# Reading a nanobody interface, variant by variant

Target, a DUF3553 domain-containing protein from Bacteroidota: MVEHTPSSDFVASDTSGLKEGDKVEHQKFGFGVVIKMEGAAHNPIATVKFDQNGEKKIMLNYAKLRIL

Starting binder, a nanobody numbered sequentially from its first residue: QVQLVESGGGLVQAGGSLRLSCAASGRTSSIYQMGWFRQAQGKEREFVATITLIGGIPYYTNSVKGRFTISRDDATNTVYLQMNSLKPEDTAIYYCAADLNVDYVISTEPDEYDYWGQGTQVTVSS

Here is the predicted structure of the unmutated complex.
Amino acid sequence: MVEHTPSSDFVASDTSGLKEGDKVEHQKFGFGVVIKMEGAAHNPIATVKFDQNGEKKIMLNYAKLRIL
Amino acid sequence: QVQLVESGGGLVQAGGSLRLSCAASGRTSSIYQMGWFRQAQGKEREFVATITLIGGIPYYTNSVKGRFTISRDDATNTVYLQMNSLKPEDTAIYYCAADLNVDYVISTEPDEYDYWGQGTQVTVSS
Repeated sequence: MVEHTPSSDFVASDTSGLKEGDKVEHQKFGFGVVIKMEGAAHNPIATVKFDQNGEKKIMLNYAKLRIL
Repeated sequence: QVQLVESGGGLVQAGGSLRLSCAASGRTSSIYQMGWFRQAQGKEREFVATITLIGGIPYYTNSVKGRFTISRDDATNTVYLQMNSLKPEDTAIYYCAADLNVDYVISTEPDEYDYWGQGTQVTVSS
């Protein structure tokens, strides 16, 4: 894993409108782009391709993402 | 400090069913998700299914969706894999794994899991 220094003004976004192609920041994994949305409507999962940490399947109800 | 013991493997005809169990012991309160991987002869270990402790959220590899069901019993720290409509291609050693990293990621890669069971053989004859 490549260490990420979060943006100084990191505030997690409301991800209810997140879609493929959106650019995001994760405090641990850094910057990435959403490549897939899946999961039930009440448990959405985003696959994010992070620039330096590969693909991660993020549980959106629990994870903190900043939408860029 | 986590021990995982699989059971329930065996020989079954194509179209049949098996239920695998994975009992966790030790520092089980630290477990974030538990999953199943499998390894066929001559192949790399591959992801099958996982379930998170937070939310009880299951996730499956595409080839088993609709046929396999992962579930857990919180009281006994046991995870089950109900395998229906088995195919010869499902033949493999099935491994239980535990991930203790609370990062809210659905972990589908072996290197994301901290503890492993010894495996249980599933053989599906045609």

All structures and binding outcomes described here are computed predictions; none has been measured in a laboratory.

## 1. Positions 57, 104 and 105

Q: The starting design is the current lead. In the binder, Ile57→Leu falls in CDR2, while Tyr104→Phe and Val105→Tyr fall in CDR3. How does this variant compare?

A: It scores below the current lead, which stays as it was. Leu57 still packs against target Met59 but exchanges Asn43 for Ile45. Phe104 keeps its backbone hydrogen bond with Met59 and its packing on Tyr62 and Ala63. Tyr105 holds Phe29 and adds Lys56 and Ile58. These contacts are largely kept or extended, so they do not explain the drop.

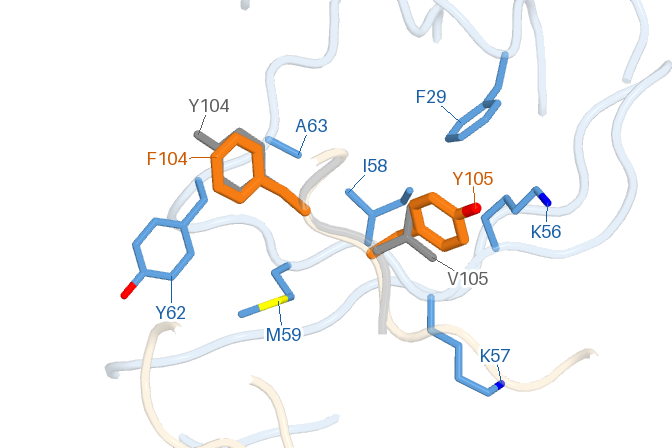
Tyr104→Phe and Val105→Tyr near target residues including Phe29, Met59 and Tyr62, with the old side chains gray, the new ones orange and the target's residues blue. In every panel, a dashed line is a polar contact in that particular model; the text goes by what most predictions agree on, which may be fewer bonds.

## 2. Positions 57 and 105

Q: The same lead now takes Ile57→Val in CDR2 and Val105→Leu in CDR3. What changes?

A: This variant is predicted to bind better and becomes the current lead. Val57 keeps its neighbors, target Asn43 and Met59. Leu105 stays on Phe29 and also reaches Lys56 and Ile58, while binder Tyr104 gains packing on Met59. In exchange, binder Asp103 loses its salt bridge with Lys28 and its contact with Phe29. Leucine's larger nonpolar side chain probably helps at 105, although the two mutations are not tested apart.

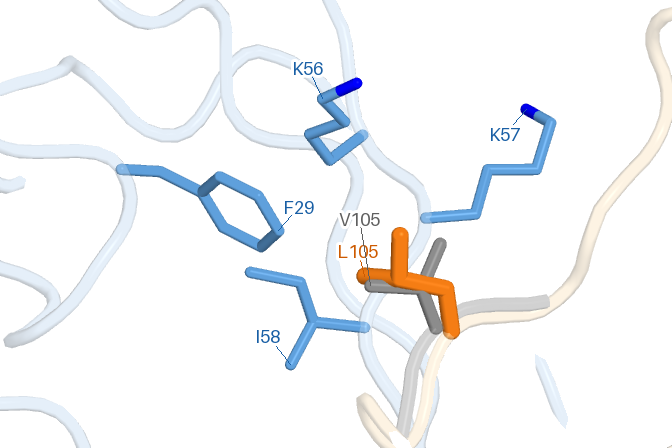
Val105→Leu beside target residues Phe29, Lys56, Lys57 and Ile58.

## 3. Positions 52 and 105

Q: Thr52→Val removes a hydroxyl in CDR2, and Leu105→Phe puts an aromatic ring in CDR3. Does the pair help?

A: The pair is disfavored by the calculation, and the lead is unchanged. Val52 still packs on target Met59, and Phe105 touches the same residues as Leu105 did: Phe29, Lys56 and Ile58. The one recorded loss is binder Tyr104's packing on Met59, which may contribute but hardly settles the matter.

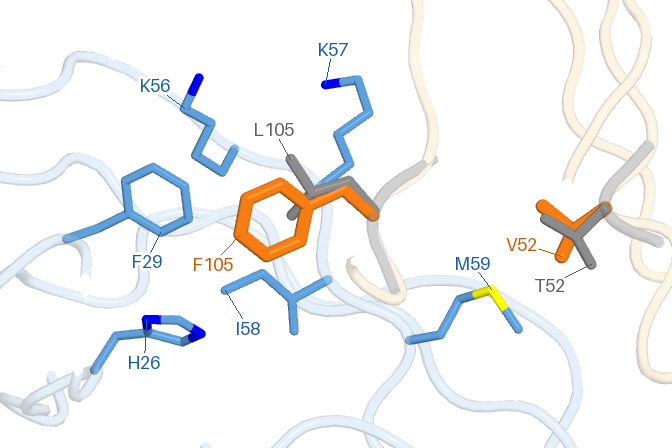
Leu105→Phe and Thr52→Val near target residues including Phe29, Ile58 and Met59.

## 4. Positions 57 and 59

Q: Two CDR2 mutations come together, Val57→Leu and Tyr59→His. In the lead, Tyr59 hydrogen-bonds to target Glu38 and packs on Glu38, Ile45 and Lys57. What follows?

A: Computed binding goes down sharply, so the lead stands. His59 keeps only slight contact with Glu38 and Lys57, and Leu57 holds Met59 but loses Asn43. A new salt bridge between binder Glu112 and target Lys56 does not rescue the variant. The likeliest reason is that the smaller histidine cannot replace tyrosine's contacts, though Leu57 may share the blame.

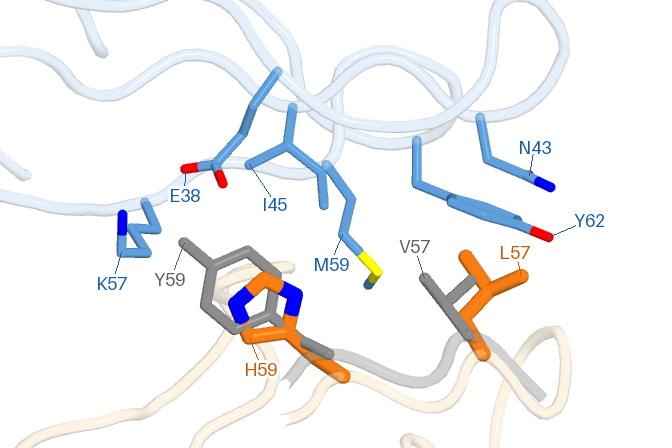
Tyr59→His and Val57→Leu near target residues including Glu38, Ile45 and Met59.

## 5. Positions 59, 104, 105 and 108

Q: Tyr59→Phe in CDR2 joins Tyr104→Leu, Leu105→Ala and Thr108→Ile in CDR3. Can the interface take all four?

A: Predicted affinity decreases by a large margin, and the lead is kept. The variant's placement on the target is too uncertain for its contacts to be read. In the lead, these positions cover target residues from Glu38 to Ala63. One plausible factor is the loss of both tyrosine hydroxyls, but nothing here separates the four mutations.

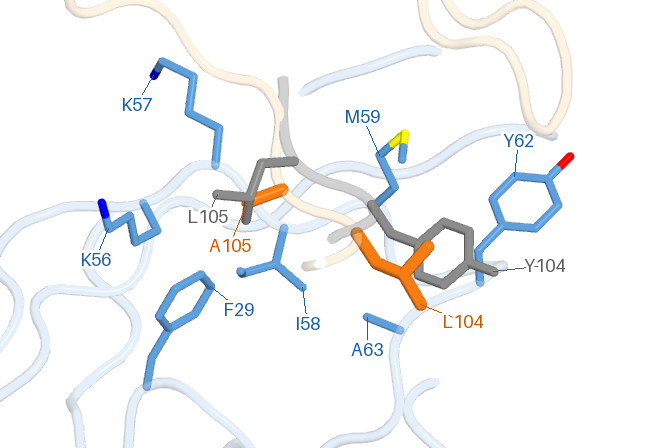
Tyr104→Leu and Leu105→Ala near target residues including Phe29, Met59 and Tyr62.

## 6. Positions 57, 103 and 105

Q: Val57→Pro changes CDR2, while Asp103→Glu and Leu105→Gln change CDR3. Asp103 has no steady contact in the lead. Does the longer acid pay off?

A: The variant scores far below the lead, which remains in place. Glu103 does form a salt bridge with target Lys28 and packs on Phe29, and binder Glu112 pairs with Lys56. Yet Gln105 keeps only Phe29, losing Lys56 and Ile58, and Pro57 loses Met59, as does binder Tyr104's packing. Polar glutamine is probably a poor match for this largely nonpolar spot.

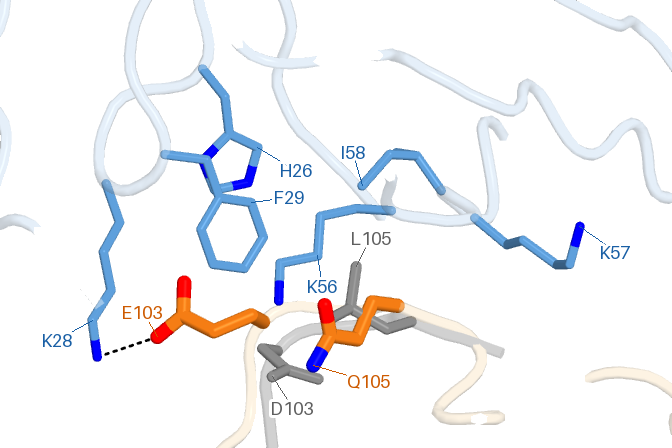
Leu105→Gln and Asp103→Glu near target residues including Lys28, Phe29 and Ile58.

## 7. Positions 104 and 106

Q: Two CDR3 side chains grow, through Tyr104→Trp and Ile106→Tyr. Is there room?

A: This one is strongly disfavored by the calculation, and the lead does not move. Trp104 keeps its backbone hydrogen bond with target Met59 but no longer packs on that residue. Tyr106 gains a hydrogen bond to Asn43 and loses its packing on Lys57. Binder Lys65, Asp103 and Glu112 form salt bridges with Glu38, Lys28 and Lys56, while binder Ile54 leaves Tyr62. The added bulk may fit poorly, despite the new polar contacts.

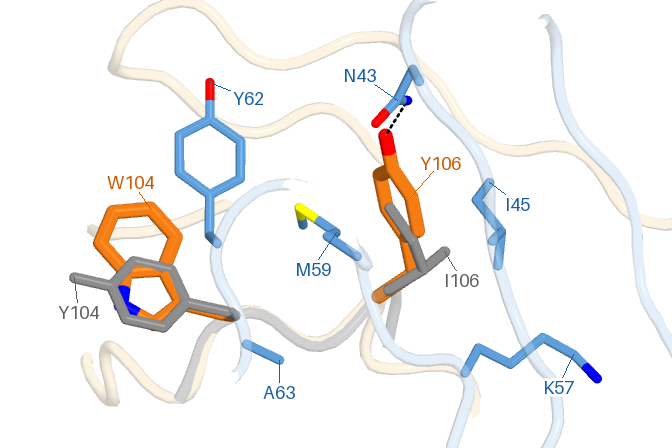
Tyr104→Trp and Ile106→Tyr near target residues including Asn43, Met59 and Tyr62.

## 8. Positions 32 and 54

Q: Asparagine enters twice, as Tyr32→Asn in CDR1 and Ile54→Asn in CDR2. How does the variant fare?

A: It is predicted to bind worse than the lead, which carries on. Asn32 loses the packing that Tyr32 had on target Met59, whereas Asn54 still packs on Tyr62. Both replacements are small and polar, which probably suits these nonpolar contacts less well.

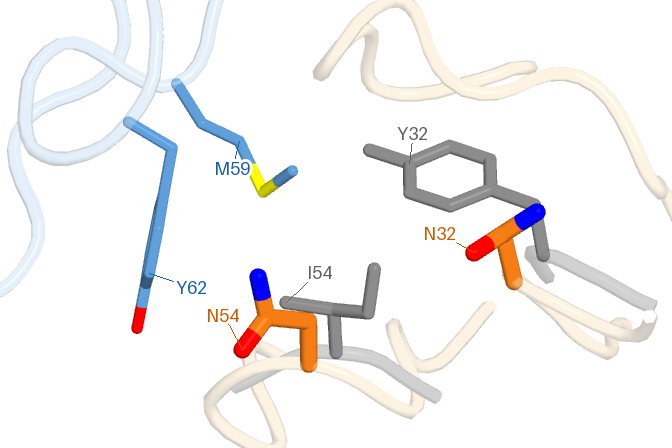
Ile54→Asn and Tyr32→Asn near target residues Met59 and Tyr62.

## 9. Positions 103 and 106

Q: In CDR3, Asp103→Phe removes a charge and Ile106→Glu adds one. What is the result?

A: Computed binding falls a long way, leaving the lead as it was. The variant's pose is too uncertain to give contacts. In the lead, Ile106 packs on target Ile45, Lys57 and Met59 and shares a backbone hydrogen bond with Lys57. A charged glutamate is likely a poor substitute beside Ile45 and Met59, but Phe103 could also contribute.

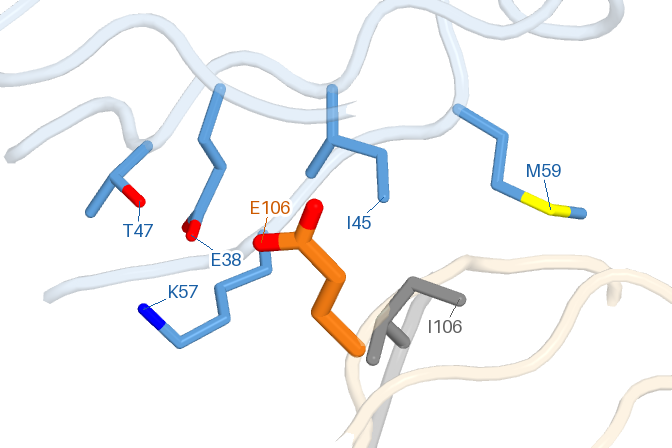
Ile106→Glu, with the variant laid onto the earlier design's pose, near target residues including Ile45, Lys57 and Met59.

## 10. Positions 55, 59, 104 and 106

Q: Gly55→Thr and Tyr59→Arg alter CDR2; Tyr104→Leu and Ile106→Val alter CDR3. Does the combination hold up?

A: It scores far below the lead, so nothing is carried forward. Again the modelled placement is too unsure to read contacts. Both interface tyrosines are gone, which plausibly matters, but the four mutations cannot be untangled.

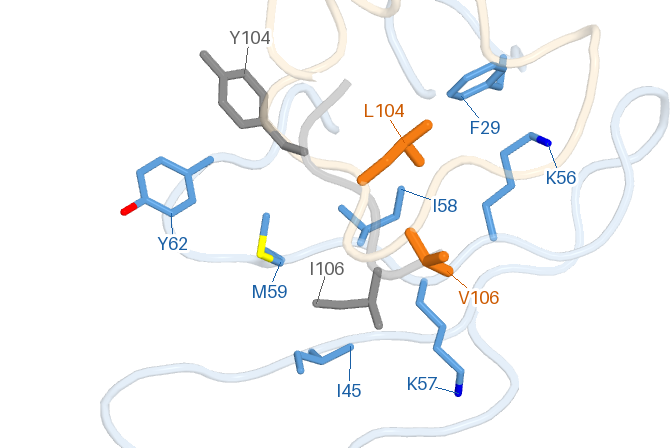
Tyr104→Leu and Ile106→Val near target residues including Phe29, Ile45 and Met59.

## 11. Positions 56, 102, 103 and 107

Q: Gly56→Ser lies in CDR2, and Val102→Leu, Asp103→Pro and Ser107→Asn lie in CDR3. None of the original residues has a steady target contact. Can changing them matter?

A: The variant is favored by the calculation and becomes the current lead. Leu102 now packs on target Lys28 and Phe29. Pro103 only grazes Met59, and Ser56 and Asn107 touch nothing steadily. Binder Tyr104 gains His26 but gives up packing on Met59, and Leu105 loses Ile58. The larger nonpolar side chain at 102 is a reasonable explanation, not an isolated one.

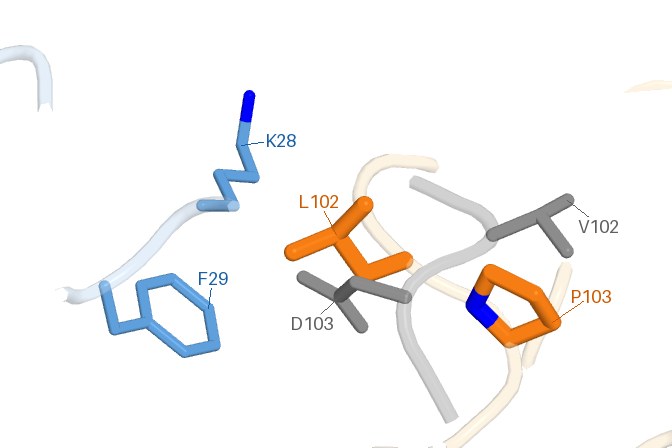
Val102→Leu and Asp103→Pro near target residues Lys28 and Phe29.

## 12. Positions 34 and 109

Q: Met34→Ile in CDR1 and Glu109→Lys in CDR3 both sit away from the target. What do they do?

A: Predicted affinity is about the same, and the lead is retained. Neither position touches the target before or after. Binder Tyr59 gains a hydrogen bond to target Lys57, yet that brings no clear benefit here.

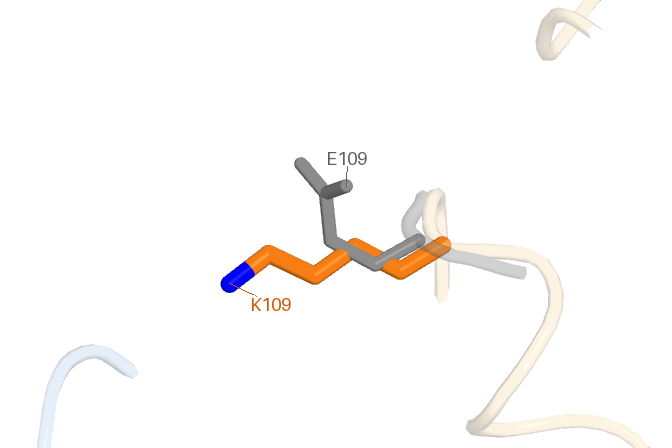
Glu109→Lys, with no target residue close enough to be drawn.

## 13. Positions 52, 59 and 104

Q: Thr52→Ser and Tyr59→Leu change CDR2, and Tyr104→Asn changes CDR3. What happens without the two tyrosines?

A: This variant is predicted to bind much worse, and the lead holds. Ser52 still packs on target Met59. Leu59 keeps Glu38 and Lys57 but loses the hydrogen bond to Glu38 and the packing on Ile45. Asn104 gains a side-chain hydrogen bond to the backbone of Tyr62 but loses His26 and Ala63. Neither replacement has an aromatic ring, a likely part of the cost.

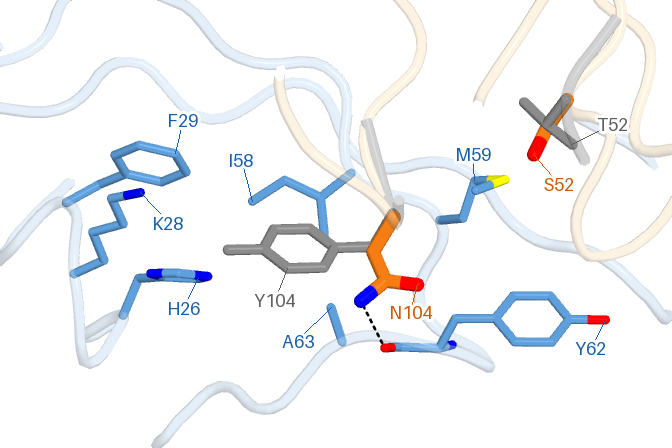
Tyr104→Asn and Thr52→Ser near target residues including His26, Met59 and Tyr62.

## 14. Positions 59 and 102

Q: Tyr59→Arg places a positive charge near target Glu38, and Leu102→Tyr enlarges a CDR3 side chain. Is the charge worth having?

A: Computed binding drops heavily, so the lead is unchanged. Arg59 does form a salt bridge with Glu38, but it also sits close to Lys57, and that like charge probably counts against it. Tyr102 keeps Phe29 and loses Lys28. Elsewhere, binder Ile106 and Thr108 lose their packing on Lys57.

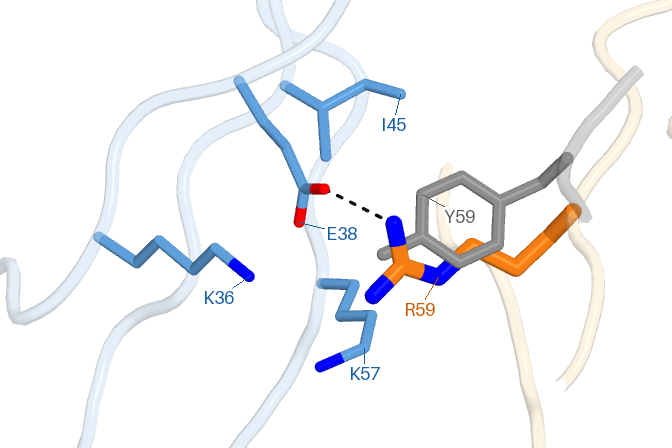
Tyr59→Arg near target residues Lys36, Glu38, Ile45 and Lys57.

## 15. Positions 33, 54 and 102

Q: Gln33→Ile is in CDR1, Ile54→Val in CDR2 and Leu102→Val in CDR3. How much can such modest changes do?

A: A great deal: the variant scores far below the lead, which stays. Val54 loses target Tyr62, probably because valine is smaller than isoleucine. Val102 still packs on Lys28 and Phe29, and position 33 has no steady contact either way. The contacts alone do not account for so large a fall.

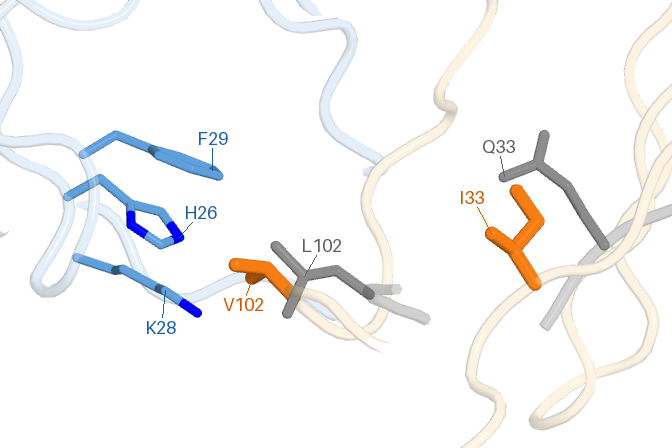
Leu102→Val and Gln33→Ile near target residues His26, Lys28 and Phe29.

## 16. Positions 32, 34 and 101

Q: Tyr32→Lys and Met34→Ile are in CDR1, and Asn101→Gly is in CDR3. In the current lead, none of these positions has a steady target contact. Does the variant differ?

A: Predicted affinity increases, and this variant becomes the current lead. The new residues make no steady target contact themselves. Binder Tyr59 gains a hydrogen bond to target Lys57, but the same gain accompanied Met34→Ile in variant 12 without improvement. The contacts therefore leave the benefit unexplained.

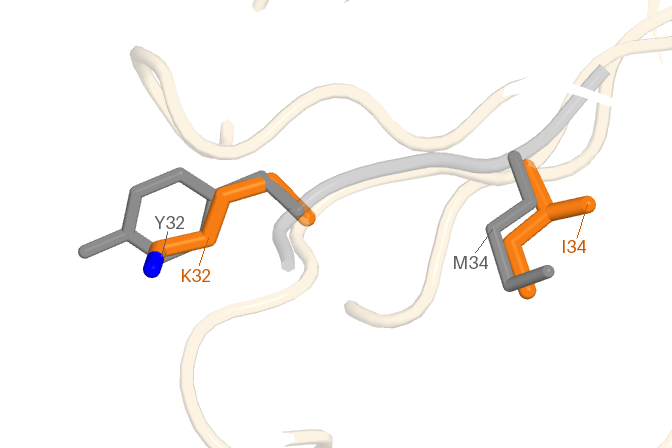
Tyr32→Lys and Met34→Ile, with no target residue close enough to be drawn.

## 17. Positions 57 and 59

Q: Val57→Gly and Tyr59→Ala trim two neighboring stretches of the CDR2 contact surface. Can the rest compensate?

A: The trimmed variant is disfavored by a wide margin, and the lead remains. No reliable pose emerges, so its contacts cannot be compared. The lead's Val57 packs on target Asn43 and Met59, and its Tyr59 engages Glu38, Ile45 and Lys57. Glycine and alanine are probably too small to replace them.

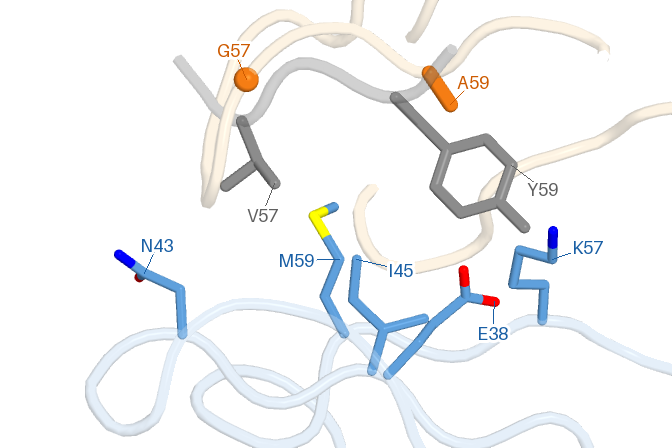
Tyr59→Ala and Val57→Gly near target residues including Glu38, Asn43 and Met59.

## 18. Positions 52 and 103

Q: Thr52→Ile in CDR2 and Pro103→Ile in CDR3 both add nonpolar bulk. Is more grease better?

A: The variant scores far below the lead, which is kept. Ile52 still packs on target Met59. Ile103 packs on Lys28 and Phe29, but binder Leu102 loses both, and Tyr104 loses its hydrogen bond to His26. The new side chain seems to displace good contacts more than add to them.

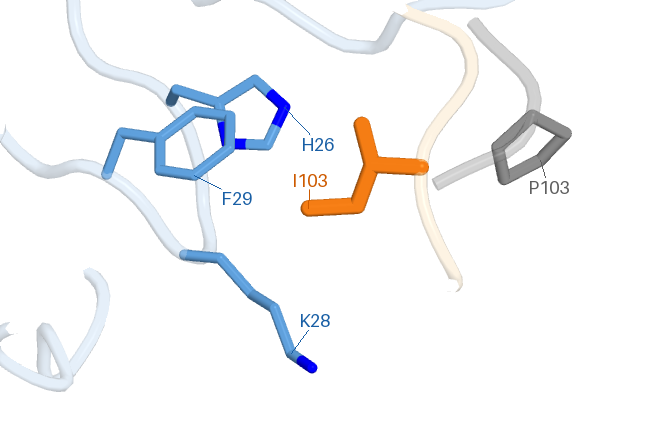
Pro103→Ile, with the old binder laid onto the new pose, near target residues His26, Lys28 and Phe29.

## The final design and its lessons

The overall best is variant 16, predicted to bind far better than the starting design: QVQLVESGGGLVQAGGSLRLSCAASGRTSSIKQIGWFRQAQGKEREFVATITLIGSVPYYTNSVKGRFTISRDDATNTVYLQMNSLKPEDTAIYYCAADLGLPYLINTEPDEYDYWGQGTQVTVSS

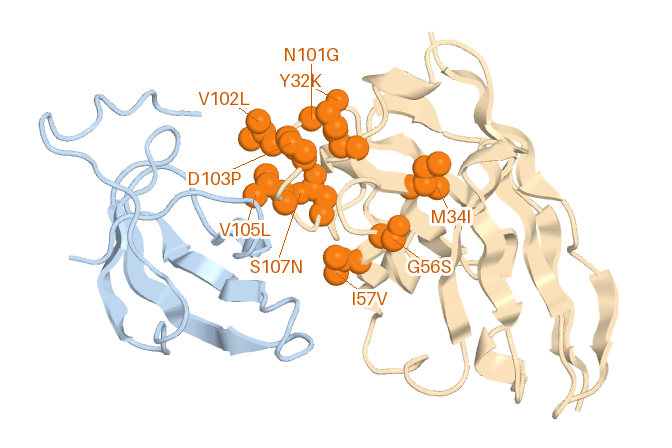
The whole final complex, with the target pale blue, the binder pale orange and the side chains that differ from the start as orange spheres.

The predictions favor tyrosine at binder position 59, where it meets target Glu38, Ile45 and Lys57. Histidine, phenylalanine, arginine, leucine and alanine all come with large losses, though always alongside other mutations. Tyrosine is also favored at 104, near His26, Tyr62 and Ala63; every replacement there scores lower, again in company.

Nonpolar side chains of the right size suit the rest of the core: leucine at 102 and 105 around Phe29, isoleucine at 106 near Met59 and Lys57, valine at 57 beside Asn43 and Met59, and isoleucine at 54 against Tyr62. Threonine at 52 is best left alone, although its replacements keep their contact with Met59.

What to avoid is polar or charged residues in these nonpolar spots, and extra bulk that pushes neighbors aside. New salt bridges with Lys28, Lys56 or Glu38 are no reason to give up this packing: variants that gain them still score far lower. Finally, positions without target contact deserve testing, since changes at 32, 34 and 101 together raise predicted affinity for reasons the contacts do not show.